# Mutating an antibody Fv against a putative transcriptional regulator

The target was a putative transcriptional regulator from Cyanobacteriota.

Target sequence: MGSSSRITAGVKKTLSLKQPQVGYLIRELRQLAGLTQEQFALRLGVAYATINRWENARVQPSSLALQQIRAVIDELGESPSPQLREGSRNLLLSYLEIQD

Starting Fv, numbered sequentially along each chain: VH: EVQLVESGPALVKPTQTLTLTCSFSGFSLNTSRVWMSWIRQPPGKALEWLALIVYFDGEDYITYSSSLKTRLTISKDTSKSQVVLTMTNMDPVDTATYYCARMLKERGTPVIYIDLWGRGTLVTVSS VL: QPVLTQPPSASGTPGQRVTISCSGSSSNFEFYFVSWYQQVPGTAPKLLIYGNDKRASGVPDRFSGSKSATSASLAISGLQSEDEADYYCAAIPSPATGIYVFGGGTKLTVL

Predicted starting complex, target first:
């Protein structure tokens, strides 16, 4: 008993959000992390204009981009800061679509 | 039928700890679409949200009002269909009607709202 | 943290249309989802509007909500004497915080 349930407890689902909700999530995540759009772009390896377009609902992020965004949420969920851990969990609670 | 009923003392003395129980029926808390909250309202004054609790992915998530965070504890006992609020170090300014509330969350958006309020219970903190 | 501001009072005569505003000081207000609650004196609040403009079950269609980038409004058309109550807007200003916030309330008087 005990540790065998790790794979069922993990939050492994990819984000499947569409605009405009995904743009709201991206902005909230960036603000939670305390980053400018330029800094967030550097973090994700994308152009500044890409972050701006995502946040303003002009472009849907690719599935690969959504994986990168999810990885930031997961990283903050392991932060020593309670504010970052709680904030990242609240974002998942607000935006993650659960299939039941 | 869906119901929320608050219970607890009508009168507490300064410095005492208040414990309020919300007994609910007609729904379950085993979903992230149902959030439970406490709100208070001093006589003649505005509504003030205090705390919430919600189940998500095997865990309970709890949020407190930032100004009252150090004084509040919220918990649930799903076997008894109860949500409990504890507030420490009561003061006459905490005299208020305390409401239990059910919140509903829309799927895939941050839309959340109180769809059901309890009747409220007046708690007076003696001066 | 963001504050929701409502006028402290409003008034109208029966049959008129009245609006009650709710404004936020944050640049993020355009992303808020606003709810409206009615509280008749001596009773618990009840839901009127959620998600900016969606009417709760059983609420007459003379109640409506709207939202702009900087303000939300509750409109009551065909004002009736039983509409005399306190009205509160509410939202979560930042989903990351999870903190629910009420406006200060508006006392509506039906003259």
């Amino acid at each position: 008993m005990g540790s065998s349930s790790r794979i069922t407890a993990g939050v492994k689902k990819t984000l499947s959000l569409k605009q405009p909700q995904v743009g709201y999530l991206i902005r909230e995540l960036r603000q939670l992390a305390g980053l400018t759009q330029e800094q967030f772009a550097l973090r994700l390896g994308v152009a500044y204009a890409t972050i701006n377009r995502w946040e303003n609902a002009r472009v849907q992020p690719s599935s690969l981009a959504l994986q990168q965004i999810r990885a930031v949420i997961d990283e903050l969920g392991e932060s020593p800061s309670p504010q970052l851990r709680e904030g990242s969990r609240n974002l998942l609670l607000s935006y993650l679509e659960i299939q039941d | 039928e869906v119901q929320l009923v608050e219970s607890g003392p009508a009168l507490v003395k300064p410095t005492q700890t208040l414990t309020l129980t919300c007994s609910f029926s007609g729904f379950s808390l085993n979903t992230s679409r149902v959030w439970m909250s406490w709100i208070r309202q001093p006589p003649g004054k505005a509504l003030e949200w205090l705390a919430l609790i919600v189940y998500f992915d095997g865990e309970d998530y709890i949020t407190y009002s930032s100004s009252l965070k150090t004084r509040l504890t919220i918990s649930k006992d799903t076997s008894k269909s109860q949500v409990v609020l504890t507030m420490t170090n009561m003061d006459p300014v905490d005299t208020a009607t305390y409401y239990c509330a059910r919140m509903l969350k829309e799927r895939g958006t941050p839309v959340i709202y109180i769809d059901l309020w309890g009747r409220g219970t007046l708690v007076t903190v003696s001066s | 943290q963001p504050v929701l501001t409502q006028p402290p009072s409003a008034s109208g005569t029966p049959g008129q249309r009245v609006t009650i505003s709710c404004s936020g000081s944050s640049s993020n207000f355009e992303f808020y989802f606003v709810s409206w609650y009615q509280q008749v004196p001596g009773t618990a609040p009840k839901l009127l509007i959620y998600g900016n403009d969606k009417r709760a079950s059983g609420v007459p269609d003379r109640f409506s909500g709207s939202k702009s980038a900087t303000s939300a409004s509750l409109a009551i058309s065909g004002l009736q004497s039983e509409d005399e109550a306190d009205y509160y807007c509410a939202a979560i200003p930042s989903p990351a915080t999870g903190i629910y916030v009420f406006g200060g309330g508006t006392k509506l008087t039906v003259l």

All structures and outcomes below were predicted computationally, and none was tested by experiment.

## Light-chain G98D

In CDR-L3, G98 only grazed target N90. With G98D applied, predicted binding was reduced, and the starting design remained the baseline. Aspartate packed against target N90 and hydrogen-bonded to target S94, but light-chain T97 lost its backbone hydrogen bond to N90. The cost of partly burying a charge may have outweighed the new contacts.

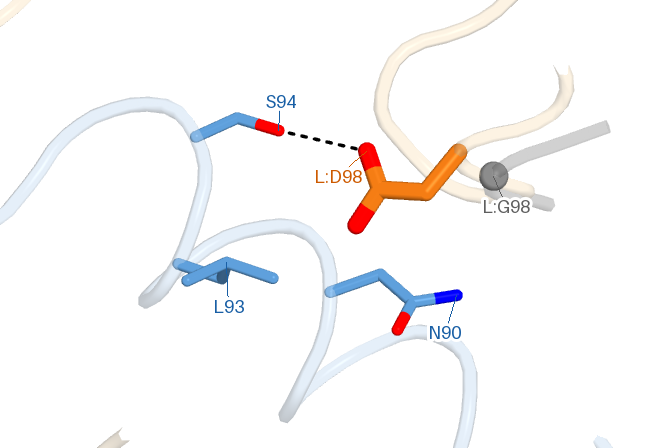
Light-chain G98D near target N90, L93 and S94, with the old residue gray, the new orange and the target blue. The close-ups each come from a single predicted structure, whose polar contacts are dashed; the text follows the consensus of the predictions, so the two can differ.

## Light-chain F31N

F31 of CDR-L1 lay against target Y24 and R27. The F31N mutation was predicted to be affinity-reducing and was dropped. Asparagine kept only the Y24 contact. Although light-chain E30 gained a salt bridge to target R27, the small polar replacement probably covered this helical patch too poorly.

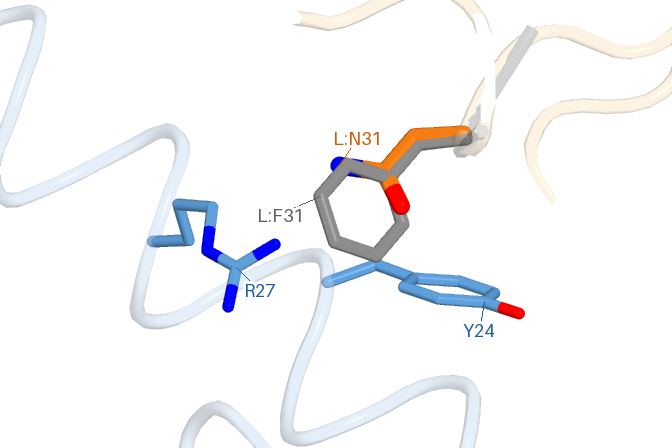
Light-chain F31N with target Y24 and R27.

## Light-chain P95M

P95 of CDR-L3 rested on target E28 and Y95. Carrying P95M, the design was expected to bind more readily, and it became the baseline. Methionine kept both contacts, reached target S94 and made a backbone hydrogen bond to E28. Proline lacks a backbone NH, so freeing that donor plausibly helped. Elsewhere, heavy-chain R107 gained a salt bridge to target E97, while light-chain T97 lost its bond to target N90.

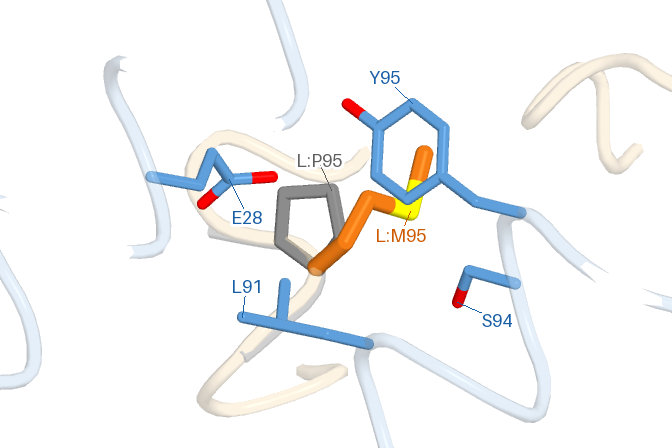
Light-chain P95M among target E28, L91, S94 and Y95.

## Light-chain F33H

In CDR-L1, F33 contacted target Y24. With F33H in place, modelled binding was maintained, and the baseline stood. Histidine made no lasting target contact, suggesting that the phenylalanine's packing had contributed little.

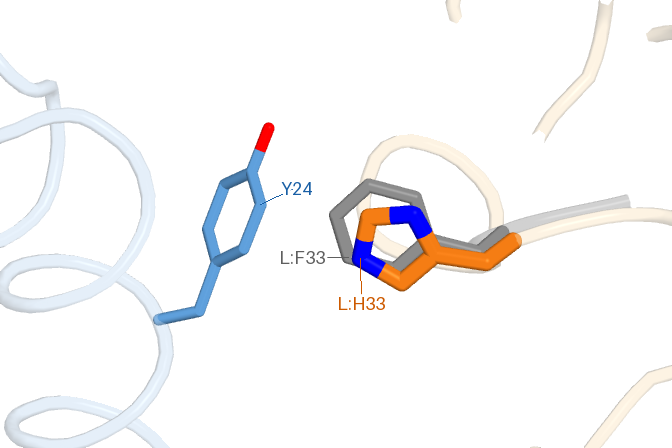
Light-chain F33H beside target Y24.

## Heavy-chain K105S

K105 of CDR-H3 leaned on target S94 and hydrogen-bonded to its backbone. The prediction classed K105S as affinity-neutral, and lysine stayed. Serine merely brushed target E97, and the Fv shifted on the target. Heavy-chain R107 lost its salt bridge, but new contacts, including heavy-chain Y61 against target L93, may have compensated.

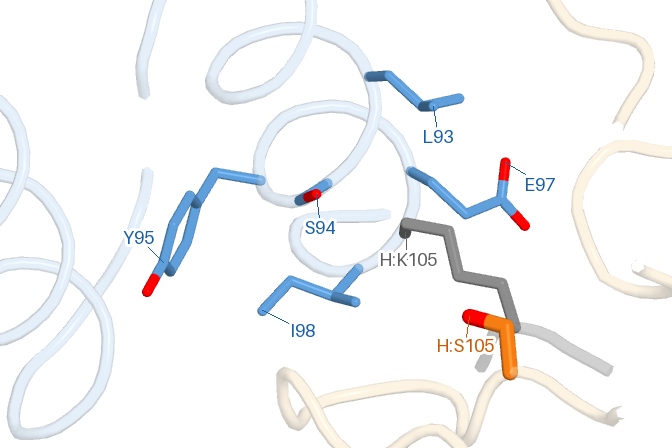
Heavy-chain K105S near target L93, S94, Y95, E97 and I98.

## Heavy-chain G108L

G108 of CDR-H3 skimmed target L17, Q21 and E97. The G108L design was expected to bind as before and was not kept. Leucine settled against target L17, while light-chain M95 lost its contact with target Y95. Packing seemed to have been redistributed without net benefit.

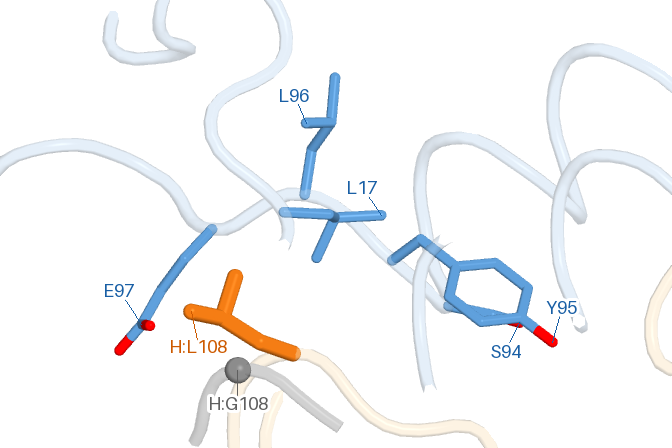
Heavy-chain G108L with target L17 and S94 through E97.

## Heavy-chain E106H

E106, also in CDR-H3, had no stable contact with the target. After E106H, computed binding was about the same, leaving the baseline unchanged. Histidine found no partner either, which probably explained the tolerance.

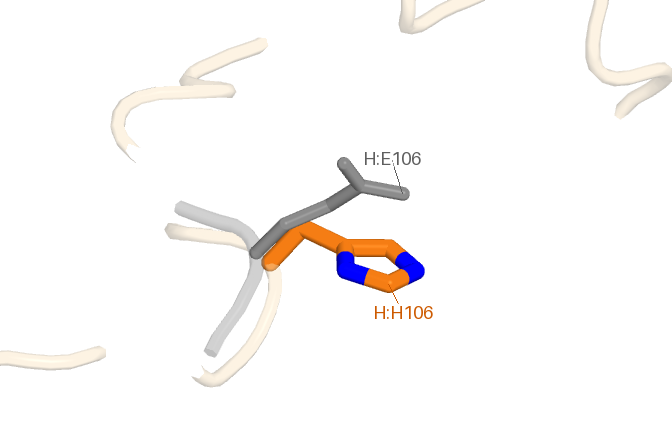
Heavy-chain E106H, with no target residue near enough to draw.

## Heavy-chain T109D

T109 of CDR-H3 sat against target Q21. T109D was predicted to be affinity-neutral and was set aside. Aspartate scarcely reached Q21, heavy-chain R107 lost its salt bridge, and light-chain M95 stopped packing against target E28. The contacts did not explain why these losses cost so little.

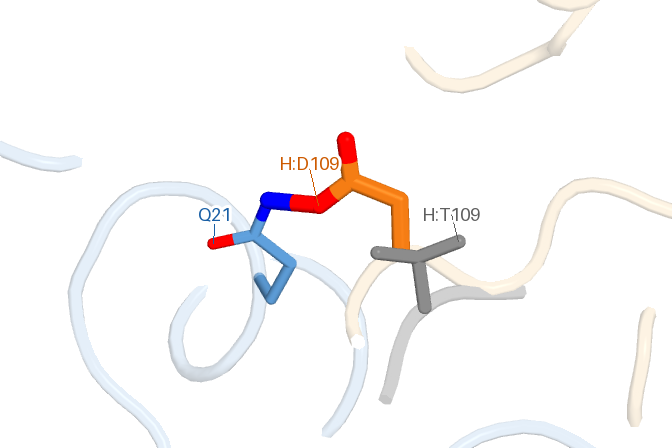
Heavy-chain T109D beside target Q21.

## Light-chain G98L

In the baseline, G98 of CDR-L3 made no persistent target contact. Given G98L, the Fv was predicted to bind more readily, and this design became the baseline. Leucine packed against target N90, and heavy-chain G108 gained a backbone hydrogen bond to target E97, though light-chain M95 lost its packing with target E28. Aspartate had also reached N90, so leucine's advantage probably lay in filling the space without a charge.

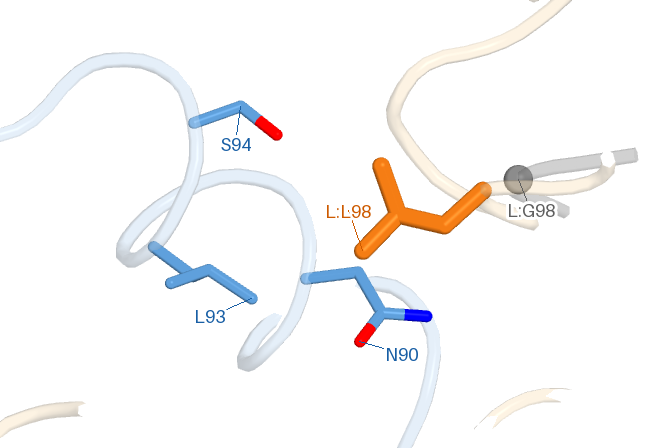
Light-chain G98L near target N90, L93 and S94.

## Light-chain E30D

E30 of CDR-L1 made only glancing contact with target Y24. With E30D applied, predicted binding was maintained, and glutamate stayed. Aspartate preserved both the charge and the faint contact, so the interface presumably changed little.

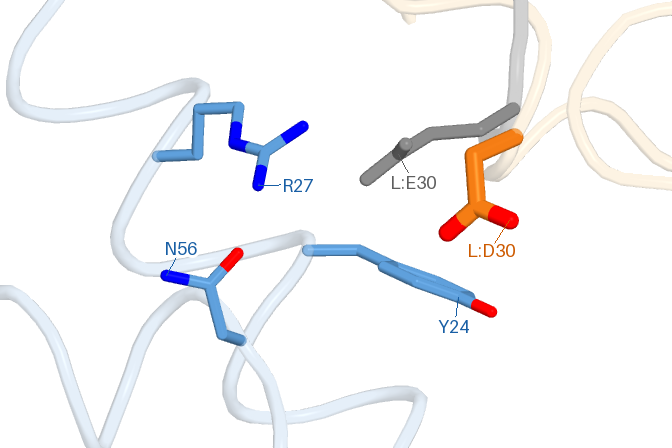
Light-chain E30D with target Y24, R27 and N56.

## Light-chain F31R

F31 still covered target Y24 and R27. F31R was computed to be affinity-neutral and was not adopted. Arginine kept Y24 and traded R27 for target E28, with which it packed and formed a salt bridge. Its long chain and charge pairing may have made up for the missing ring in a way that asparagine could not.

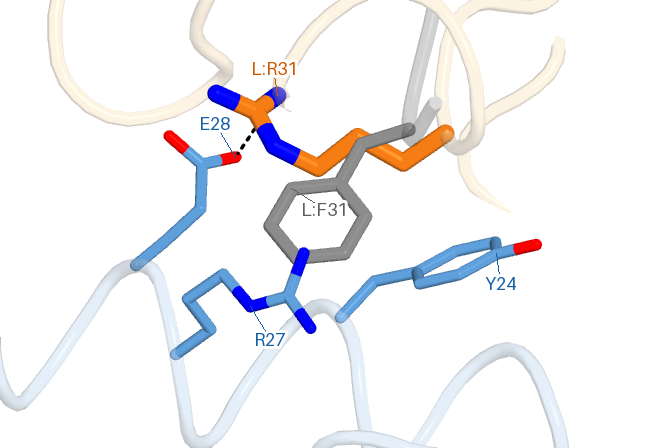
Light-chain F31R against target Y24, R27 and E28.

## Heavy-chain G58D

G58 of CDR-H2 had no regular partner on the target. Bearing G58D, the design was expected to bind as before, so the baseline held. Aspartate did not engage the target either, and its charge probably remained in solvent.

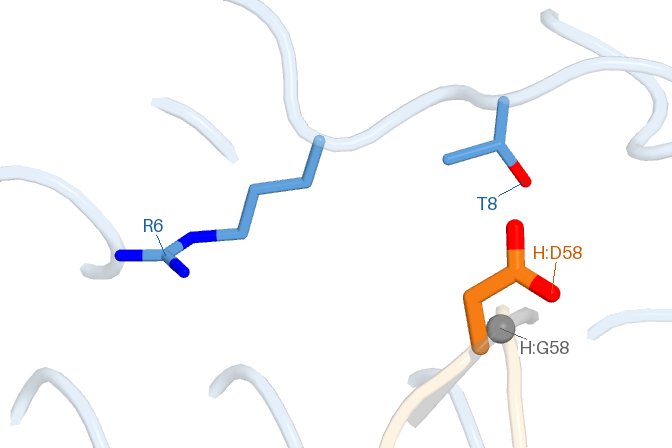
Heavy-chain G58D with target R6 and T8.

## Light-chain M95Y

M95 of CDR-L3 packed against target S94 and Y95, with its backbone hydrogen-bonded to target E28. With M95Y introduced, modelled binding held steady, and methionine was retained. Tyrosine reproduced these contacts, suggesting that the exact side chain was secondary.

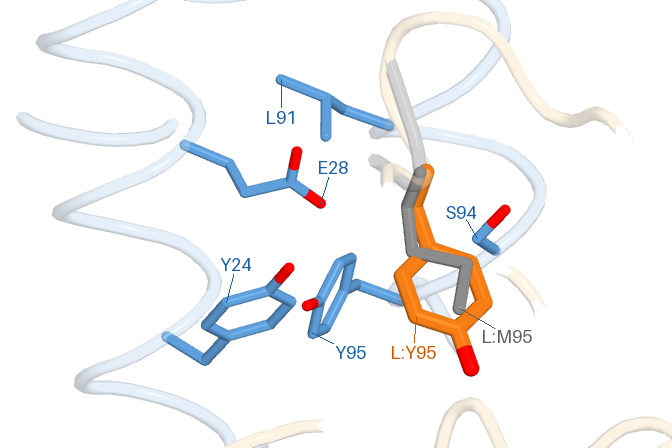
Light-chain M95Y among target Y24, E28, L91, S94 and Y95.

## Light-chain N28A

N28 of CDR-L1 hydrogen-bonded to target Q31. The N28A mutation was neutral for predicted affinity and was not carried forward. Alanine lost the bond and only grazed target R27. Water may have replaced the missing partner at little cost.

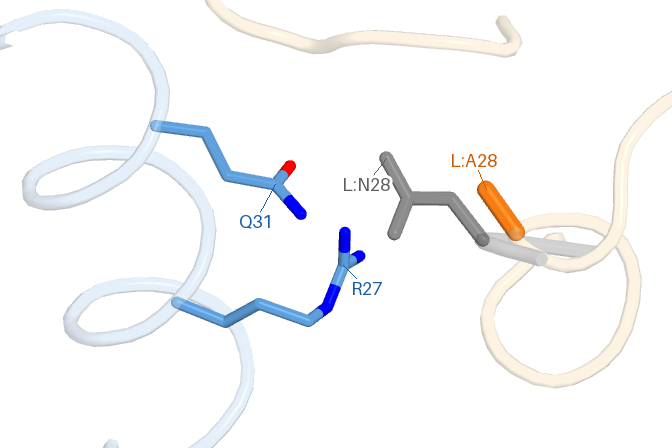
Light-chain N28A near target R27 and Q31.

## Light-chain M95N

M95 held target E28 through its backbone and lay against target S94 and Y95. The M95N design was predicted to bind much as before, and methionine again stayed. Asparagine kept these contacts and added hydrogen bonds to target E28 and S94, but light-chain S94 lost its own bond to E28. The similar results for methionine, tyrosine and asparagine pointed to their shared backbone bond and packing as the useful features.

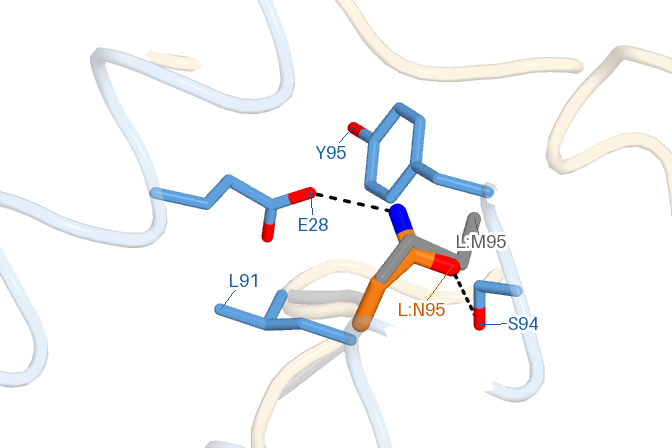
Light-chain M95N among target E28, L91, S94 and Y95.

## Light-chain F31I

The ring of F31 in CDR-L1 rested on target Y24 and R27. With F31I applied, predicted binding was enhanced, and the mutation joined the baseline. Isoleucine kept both contacts and added target E28, while light-chain E30 formed a salt bridge with R27. That bridge had also appeared with F31N, so broader nonpolar packing was the likelier explanation.

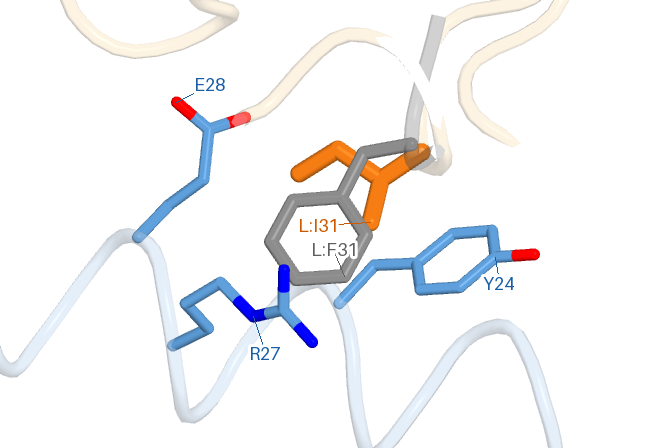
Light-chain F31I against target Y24, R27 and E28.

## What the predictions favored

The best design combined light-chain F31I, P95M and G98L. It was predicted to bind far better than the starting Fv, with a confidently modelled interface.

Final sequence: VH: EVQLVESGPALVKPTQTLTLTCSFSGFSLNTSRVWMSWIRQPPGKALEWLALIVYFDGEDYITYSSSLKTRLTISKDTSKSQVVLTMTNMDPVDTATYYCARMLKERGTPVIYIDLWGRGTLVTVSS VL: QPVLTQPPSASGTPGQRVTISCSGSSSNFEIYFVSWYQQVPGTAPKLLIYGNDKRASGVPDRFSGSKSATSASLAISGLQSEDEADYYCAAIPSMATLIYVFGGGTKLTVL

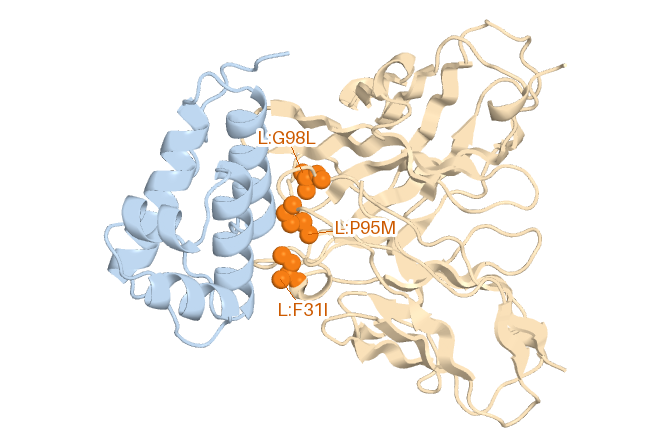
The final complex, with the target pale blue, the Fv pale orange and the mutated side chains as orange spheres.

The modelled interface centred on two helical patches of the target, Q21 to Q31 and G87 to Y95. Heavy-chain W35, V54 and F56 surrounded target L93 with nonpolar side chains, and heavy-chain P110 lay against target Q21, S94 and Y95, although none of these positions was varied.

The gains came from the light chain. At position 31, the predictions favored a branched hydrophobic side chain spanning target Y24, R27 and E28. At 95, they favored a residue able to offer a backbone hydrogen bond to target E28, with methionine, tyrosine and asparagine serving about equally. At 98, they favored nonpolar leucine against target N90. Mutations at the fringe of the interface brought no predicted benefit, and the light-chain residues to avoid were asparagine at 31, proline at 95 and aspartate at 98.